Swapping residues in a minibinder against a Nocardia DUF3558 protein

The target is a DUF3558 domain-containing protein from Nocardia, possibly just one domain of it.

Target sequence: MRRLLTTPVKAICTLALAVAAAGCSGGSTPAPRPAVDDPNVLAGCGPLADAAIAAQLQASAARQQTSPTICTWKVDHPGGTTDLTYAWLANDTLMRDSELAAQQGYRIEKTVIKRFGAMYWRDPRDPGSCAVTAFDGGTVTWWVQNRDHAAQPDPCAAAMTLMQSTLAVDGI

Starting binder: MSTRTLTKEQLIKIAQKNGFSLLKKWDPDDDPILQIYPPEDDDNVIKVSLTDDDEEIVEANLPDVDD

This is the structural model for those sequences.
């Protein structure tokens, strides 16, 4: 008897939930199509989850920051905190990036990762900083910065490890 | 080139699609600075502080590019 009388109240609660879901879900429609079907796994924040980043760096934790504009993580290790930044660009900017970095006083070391052209670049005044940039259908960069500016853990080794893992996921 | 008013998120997305170069510098105050270079224009650097506020409105002098 009481259960039959609750139907009108349920309808009002349903409308409120439906309106909230409709108002909030406009941007969530792409969620039904998982990123695993996206042929460009390098776009956005790249293919490495927080746990994979932590494992690759032998760190206790990696946490992506809530600011989604450009992808950043804080990585915890026994000596302190390291910041990571990842960017993907749709165009081939590798050569220009090297020229601009050199103009800013960065030291450049050209290299190759498998068949991909790449470079290290670092500020010689900051032993805690290094970046690796590679071209694989787009220009991909990992920046590594130890917060204490110490040379350990080696930021160039960390950037290269992340890049190698990133490009290995894009098996194309 | 024209001055545009947009969010930091919109600016970075435009740069990612349109052949801009990105160079990150560590800000002395722990806010990283992103240097954004339009295609073929090394002298027109756009500097963006990478804070938690992606909705911050910025003014930038941009070439005619796809949004």
């Amino acid at each position: 008897m009481r259960r039959l009388l609750t139907t009108p109240v349920k309808a009002i609660c349903t409308l409120a939930l439906a309106v909230a879901a409709a108002g909030c879900s406009g941007g969530s429609t792409p969620a039904p199509r998982p990123a695993v079907d996206d042929p460009n796994v390098l776009a956005g924040c790249g293919p490495l989850a927080d746990a994979a980043i932590a494992a690759q760096l032998q760190a206790s934790a990696a946490r992506q920051q809530t600011s989604p504009t450009i992808c950043t993580w804080k990585v915890d290790h026994p000596g302190g905190t390291t910041d990571l930044t990842y960017a993907w660009l749709a165009n081939d900017t590798l050569m220009r990036d090297s020229e601009l970095a050199a103009q800013q006083g960065y030291r450049i070391e050209k290299t190759v990762i498998k068949r991909f052209g790449a470079m290290y670049w670092r500020d010689p005044r900051d032993p805690g900083s290094c970046a690796v940039t590679a071209f694989d259908g787009g220009t991909v960069t990992w920046w590594v910065q130890n917060r204490d500016h110490a040379a350990q853990p080696d930021p160039c080794a960390a950037a290269m490890t992340l890049m190698q893992s990133t490009l290995a996921v894009d098996g194309i | 080139m024209s001055t545009r008013t947009l969010t930091k998120e919109q600016l970075i997305k435009i740069a990612q699609k349109n052949g801009f170069s990105l160079l990150k510098k560590w800000d002395p105050d722990d806010d990283p600075i992103l240097q954004i270079y339009p295609p073929e224009d090394d002298d027109n650097v756009i500097k963006v502080s990478l804070t938690d506020d992606d909705e911050e409105i910025v003014e930038a002098n941009l070439p005619d590019v796809d949004d």

Every structure and binding outcome here is a computed prediction, not a measurement.

Should Q16M be made in the binder's first helix, predicted recognition of the target stays about the same. Gln16 hydrogen-bonds to the backbone of target Trp88. Methionine gives that up but reaches target Ile70, keeping the contact with Leu89 and the backbone bond to Ala90. The nonpolar contact may offset the lost bond, and the starting design remains the current lead.

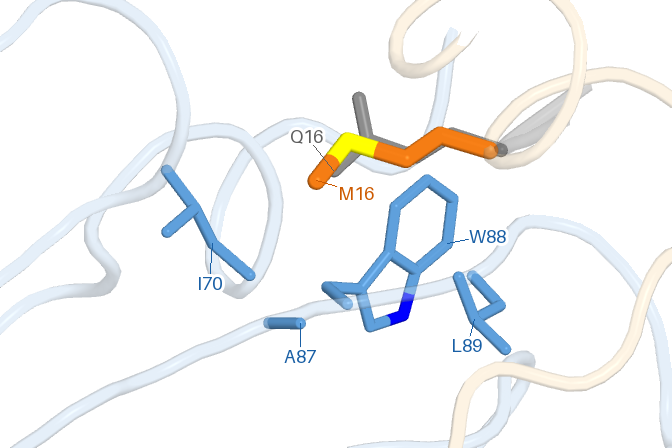
Q16M near target Ile70, Trp88 and Leu89, with the old side chain gray, the new one orange and target residues blue. Throughout, dashed lines are the polar contacts of just the one model drawn; the text counts only contacts that most of the models share.

In terms of predicted binding, W26I is neither a gain nor a loss. On the binder's second strand, Trp26 rests against target Asp83 and Gln145, while isoleucine reaches only Gln145. The big ring seems dispensable here, but the swap is not kept.

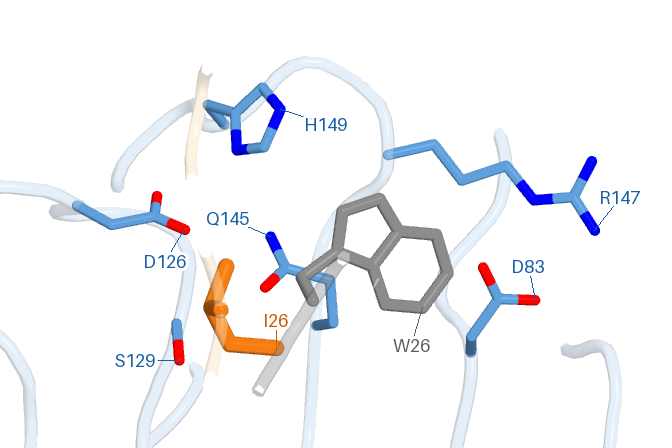
W26I with target Asp83, Gln145, Arg147 and His149.

The next candidate, E40G, is predicted to bind about as well as the current lead. Glutamate and glycine both just graze target Arg96 from this binder loop, so there is no firm salt bridge to lose. The lead stands.

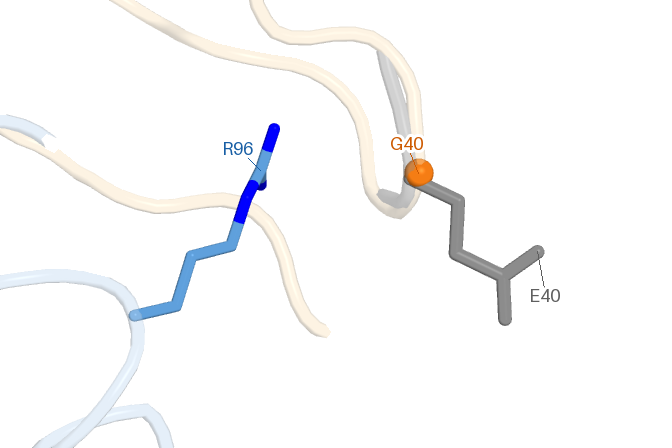
E40G beside target Arg96.

For L22E/L34A/D42N, the prediction flags a large affinity loss. In the lead, binder Leu22 lies against target Leu89 and Trp143, Leu34 brushes target Ile70, and Asp42 forms a salt bridge with target Arg96. The candidate has no reliable bound structure and is dropped. A charge on that hydrophobic patch is a plausible culprit, though the three swaps cannot be separated.

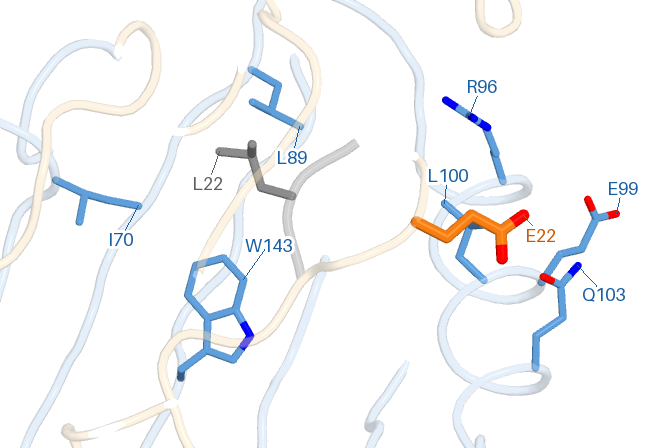
L22E laid onto the earlier design's pose, with target Ile70, Leu89 and Trp143.

Should F20D be made, recognition is expected to deteriorate sharply. Binder Phe20, in the loop before the second strand, makes only glancing contact with target Leu89 and Thr93, yet the aspartate version cannot be placed on the target with confidence. Those contacts don't explain so large a loss. Perhaps the ring supports the binder's own fold, and it stays.

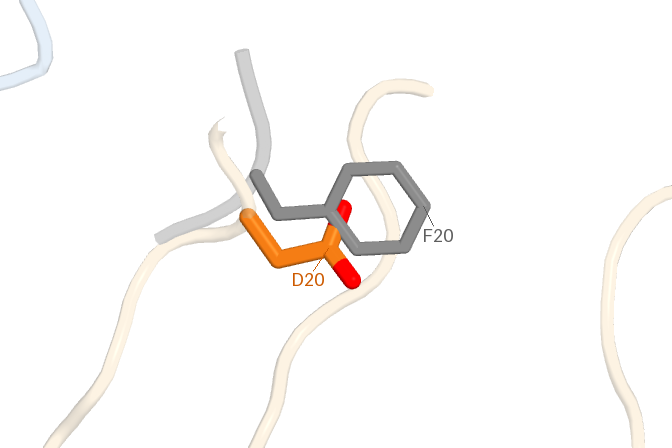
F20D, with no target residue close enough to draw.

In terms of predicted binding, K24F/P28E/Y37F improves on the current lead. Binder Lys24 hydrogen-bonds to target Thr85 and leans on Trp143. Phenylalanine instead settles among target Thr85, Ala87, Trp121, Thr141 and Trp143, and its backbone bonds to Tyr106. Binder position 28 makes no lasting contact either way, while Phe37 loses the tyrosine's hydrogen bond to target Gln104 but still holds Arg96 and Leu100.

Elsewhere, binder Trp26, Asp30 and Pro32 pick up target Arg147, His149 and Trp143, respectively. An aromatic ring in a largely nonpolar pocket is the likeliest source of the gain, though this candidate does not isolate it. All three swaps enter the lead.

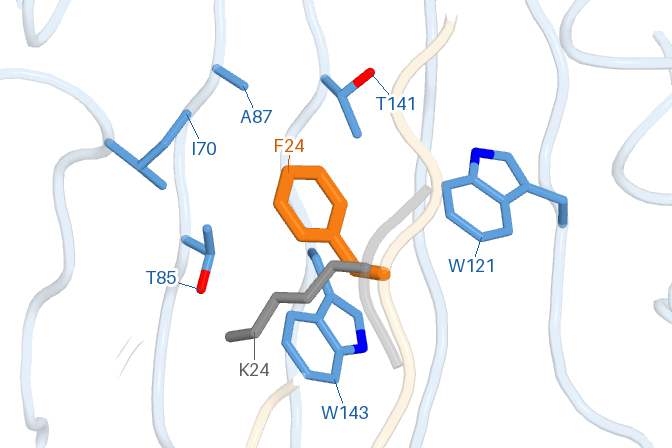
K24F among target Thr85, Ala87, Trp121, Thr141 and Trp143.

Next, A15N/K17L/L23F comes out far below the current lead in predicted binding. In the binder helix, Ala15 skims target Leu89 and Lys17 skims Ala90 and Asn91, while binder Leu23 fits against target Leu100, Ala101 and Trp121. No trustworthy complex emerges. Phenylalanine may crowd the leucine's site, or the helix swaps may disturb the fold, and none is kept.

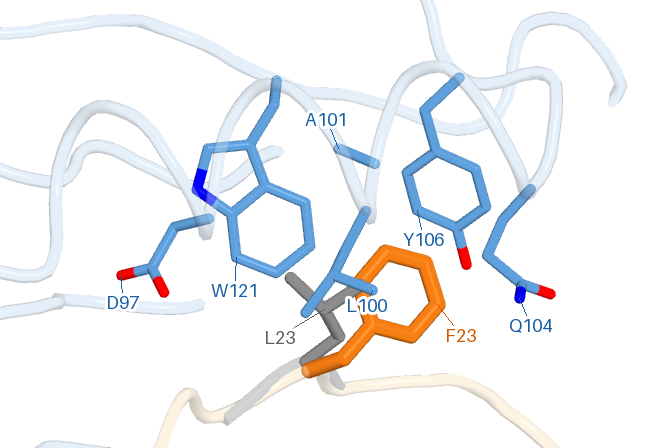
L23F near target Leu100, Ala101 and Trp121.

For L22F/D42P/L50V, the prediction flags little or no affinity change. Binder Phe22 keeps the leucine's contact with target Leu89, and adds Asn91 and a backbone bond to Asp97. Pro42 gives up the salt bridge to target Arg96, and Val50 has a looser hold than leucine on target Ile70. Hydrogen bonds from binder Gln16, Gly19 and Ser21 also rearrange. Gains and losses may cancel, but the salt bridge looks replaceable in this combination. The lead is unchanged.

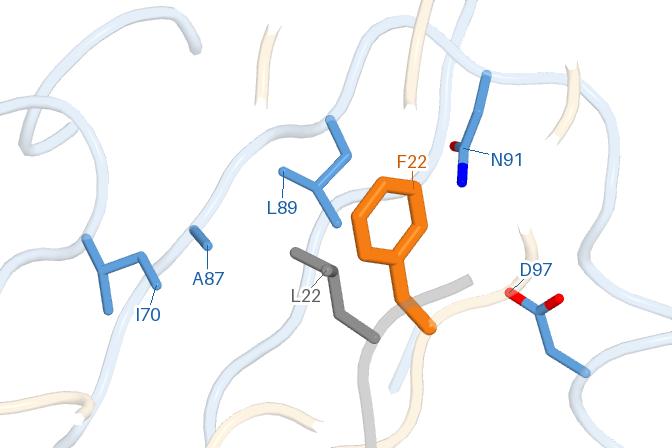
L22F with target Leu89, Asn91 and Asp97.

Should E40G be made on the current lead, which now carries K24F/P28E/Y37F, predicted recognition improves. Both residues again only graze target Arg96, so the contacts don't explain why this once neutral swap helps. Glycine may let the loop adopt a more comfortable shape. It is carried forward.

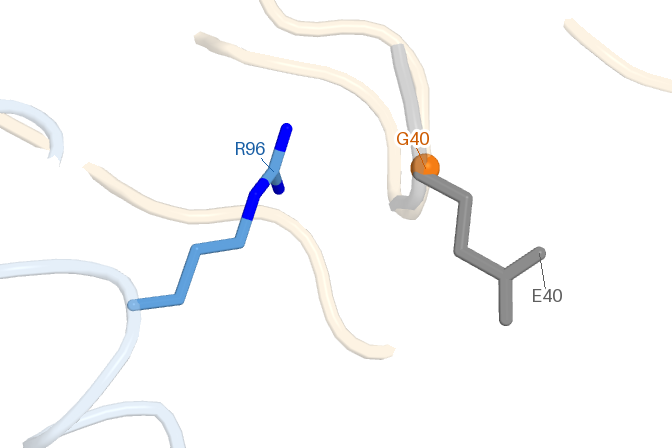
E40G on the updated lead, beside target Arg96.

In terms of predicted binding, I57E is level with the current lead. Neither residue at this binder strand position stays in touch with the target, which probably explains the indifference. Ile57 remains.

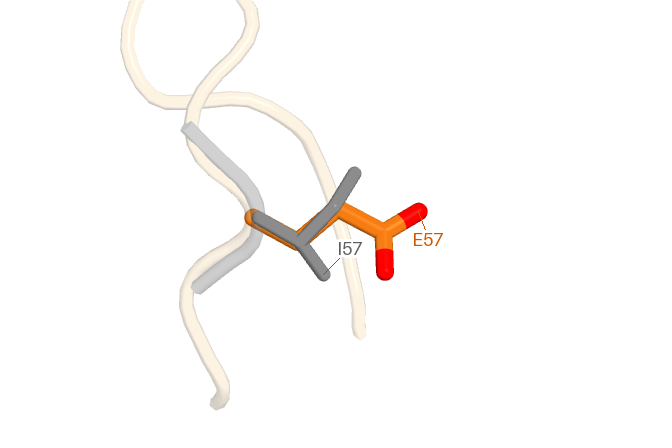
I57E, with no target residue within drawing range.

The candidate E9N/K13E/L50P is a predicted regression from the lead. Binder Glu9 and Lys13 both rest on target Thr69, whereas Asn9 hardly reaches it and Glu13 lets go. Pro50 also keeps little of the leucine's contact with target Ile70. The grip on this target loop seems to loosen from several sides, with no single swap clearly to blame, and all are discarded.

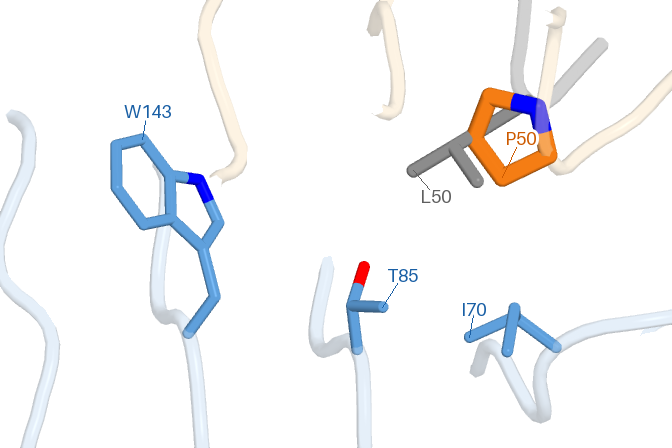
L50P near target Ile70, Thr85 and Trp143.

For W26I on the current lead, the prediction flags an affinity gain. Binder Trp26 now lies along target Gln145, Arg147 and His149, and isoleucine trades the latter two for Trp143. On the starting design, where the swap was neutral, isoleucine did not reach that ring. It may now extend the hydrophobic cluster around binder Phe24, which is a good reason to retest swaps after their neighbours change. Ile26 joins the lead.

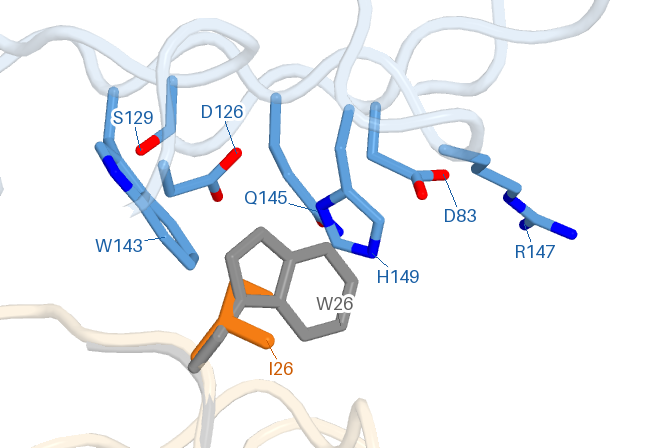
W26I on the updated lead, with target Trp143, Gln145, Arg147 and His149.

Should F24N be made, recognition is predicted to weaken. Binder Asn24 keeps the backbone bond to target Tyr106 and the contact with Trp143, but loses Thr85, Ala87, Trp121 and Thr141. New contacts from binder Leu23 and Leu34 evidently don't compensate. This single swap supports the idea that the pocket wants a large nonpolar side chain, and Phe24 stays.

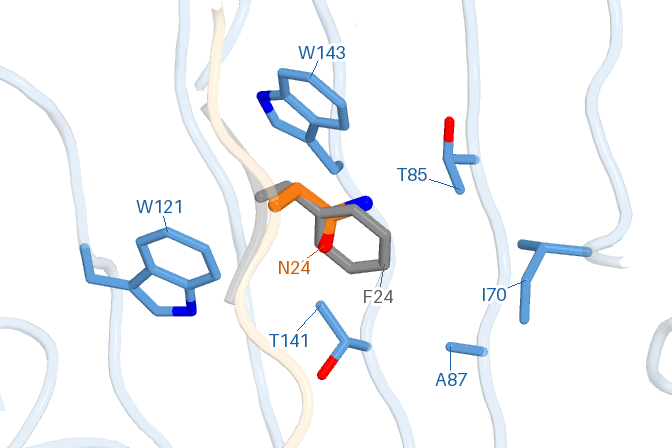
F24N among target Thr85, Ala87, Trp121, Thr141 and Trp143.

In terms of predicted binding, Q16S/S21V/K25M is a step backward. Binder Ser16 still bonds to the backbone of target Trp88 but loses the glutamine's links to Thr69, Leu89 and Ala90. Val21 replaces the serine's hydrogen bond to target Asp97 with plain contact along Arg96, Asp97 and Leu100. Met25 removes a positive charge near target Arg125, which ought to help, but the losses at 16 and 21 may outweigh it. The lead holds.

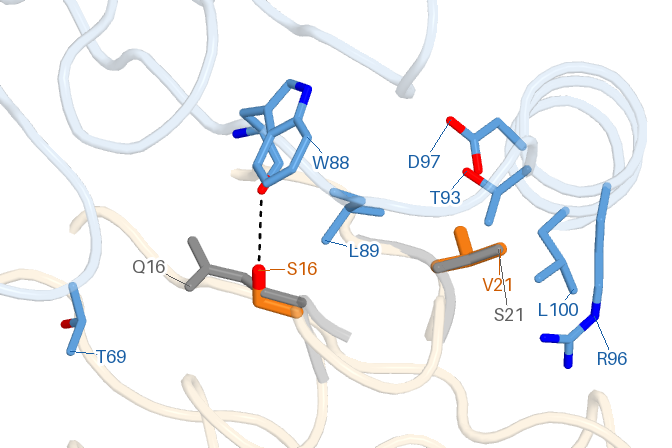
Q16S and S21V with target Trp88, Leu89, Arg96, Asp97 and Leu100.

Next, S21W is predicted to bind less well than the current lead. The binder's new tryptophan spreads over target Asp97, Leu100, Ala101 and Gln104, but the hydrogen bond to Asp97 goes. Despite new contacts elsewhere, binder Leu23 also loses target Leu100 and Ala101, and Phe24 loses its bond to Tyr106. Together with the valine result, this suggests a small hydrogen-bond donor suits the spot better than extra bulk. Ser21 is retained.

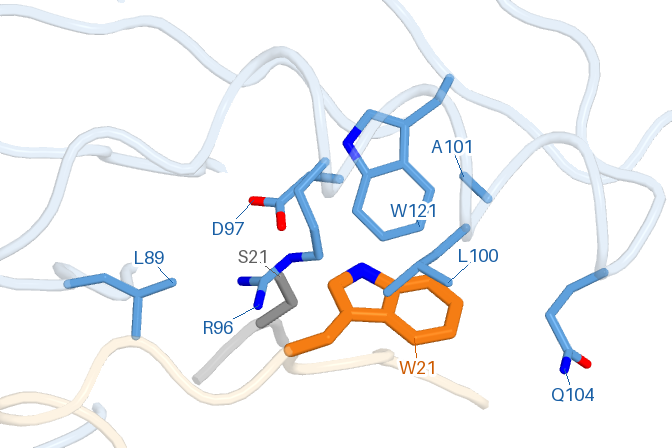
S21W against target Asp97, Leu100, Ala101 and Gln104.

For F37W, the prediction flags no appreciable affinity change. On the binder's third strand, tryptophan keeps the backbone bond to target Arg96 and the contact with Leu100, and adds Gln104. Meanwhile binder Leu34 gains target Ile70 and Lys13 loses Thr69. There seems to be room for a larger ring but little reward, so Phe37 stays.

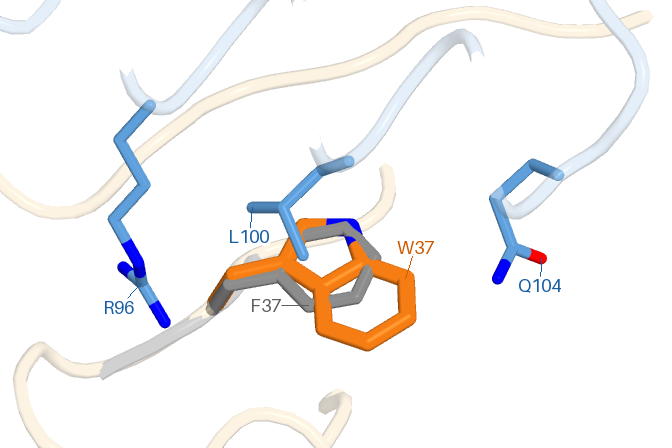
F37W with target Arg96, Leu100 and Gln104.

The best design overall carries K24F/W26I/P28E/Y37F/E40G. It is predicted to bind far better than the starting binder, with a confidently modelled interface.

Final binder: MSTRTLTKEQLIKIAQKNGFSLLFKIDEDDDPILQIFPPGDDDNVIKVSLTDDDEEIVEANLPDVDD

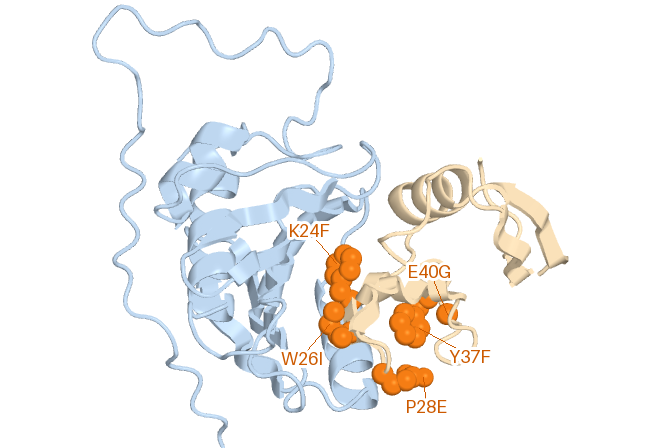
The final complex, with the target pale blue, the binder pale orange and side chains that differ from the start as orange spheres.

The predictions favor a binder whose second strand lays hydrophobic side chains on the target: leucine or perhaps phenylalanine at 22 against Leu89, leucine at 23 against Leu100, Ala101 and Trp121, phenylalanine at 24 between Trp121 and Trp143, and isoleucine at 26 beside Trp143. Around that core, they favor serine at 21 for target Asp97, a long side chain at 16 over target Leu89, an aromatic at 37 on target Leu100, and glycine at 40. The contacts from binder 9, 13 and 50 to target Thr69 and Ile70 look worth preserving.

They argue against aspartate in place of binder Phe20, a small polar residue at 24 and a bulky one at 21. Glutamate at 22, phenylalanine at 23 and proline at 50 also deserve caution, though each fared poorly only alongside other swaps.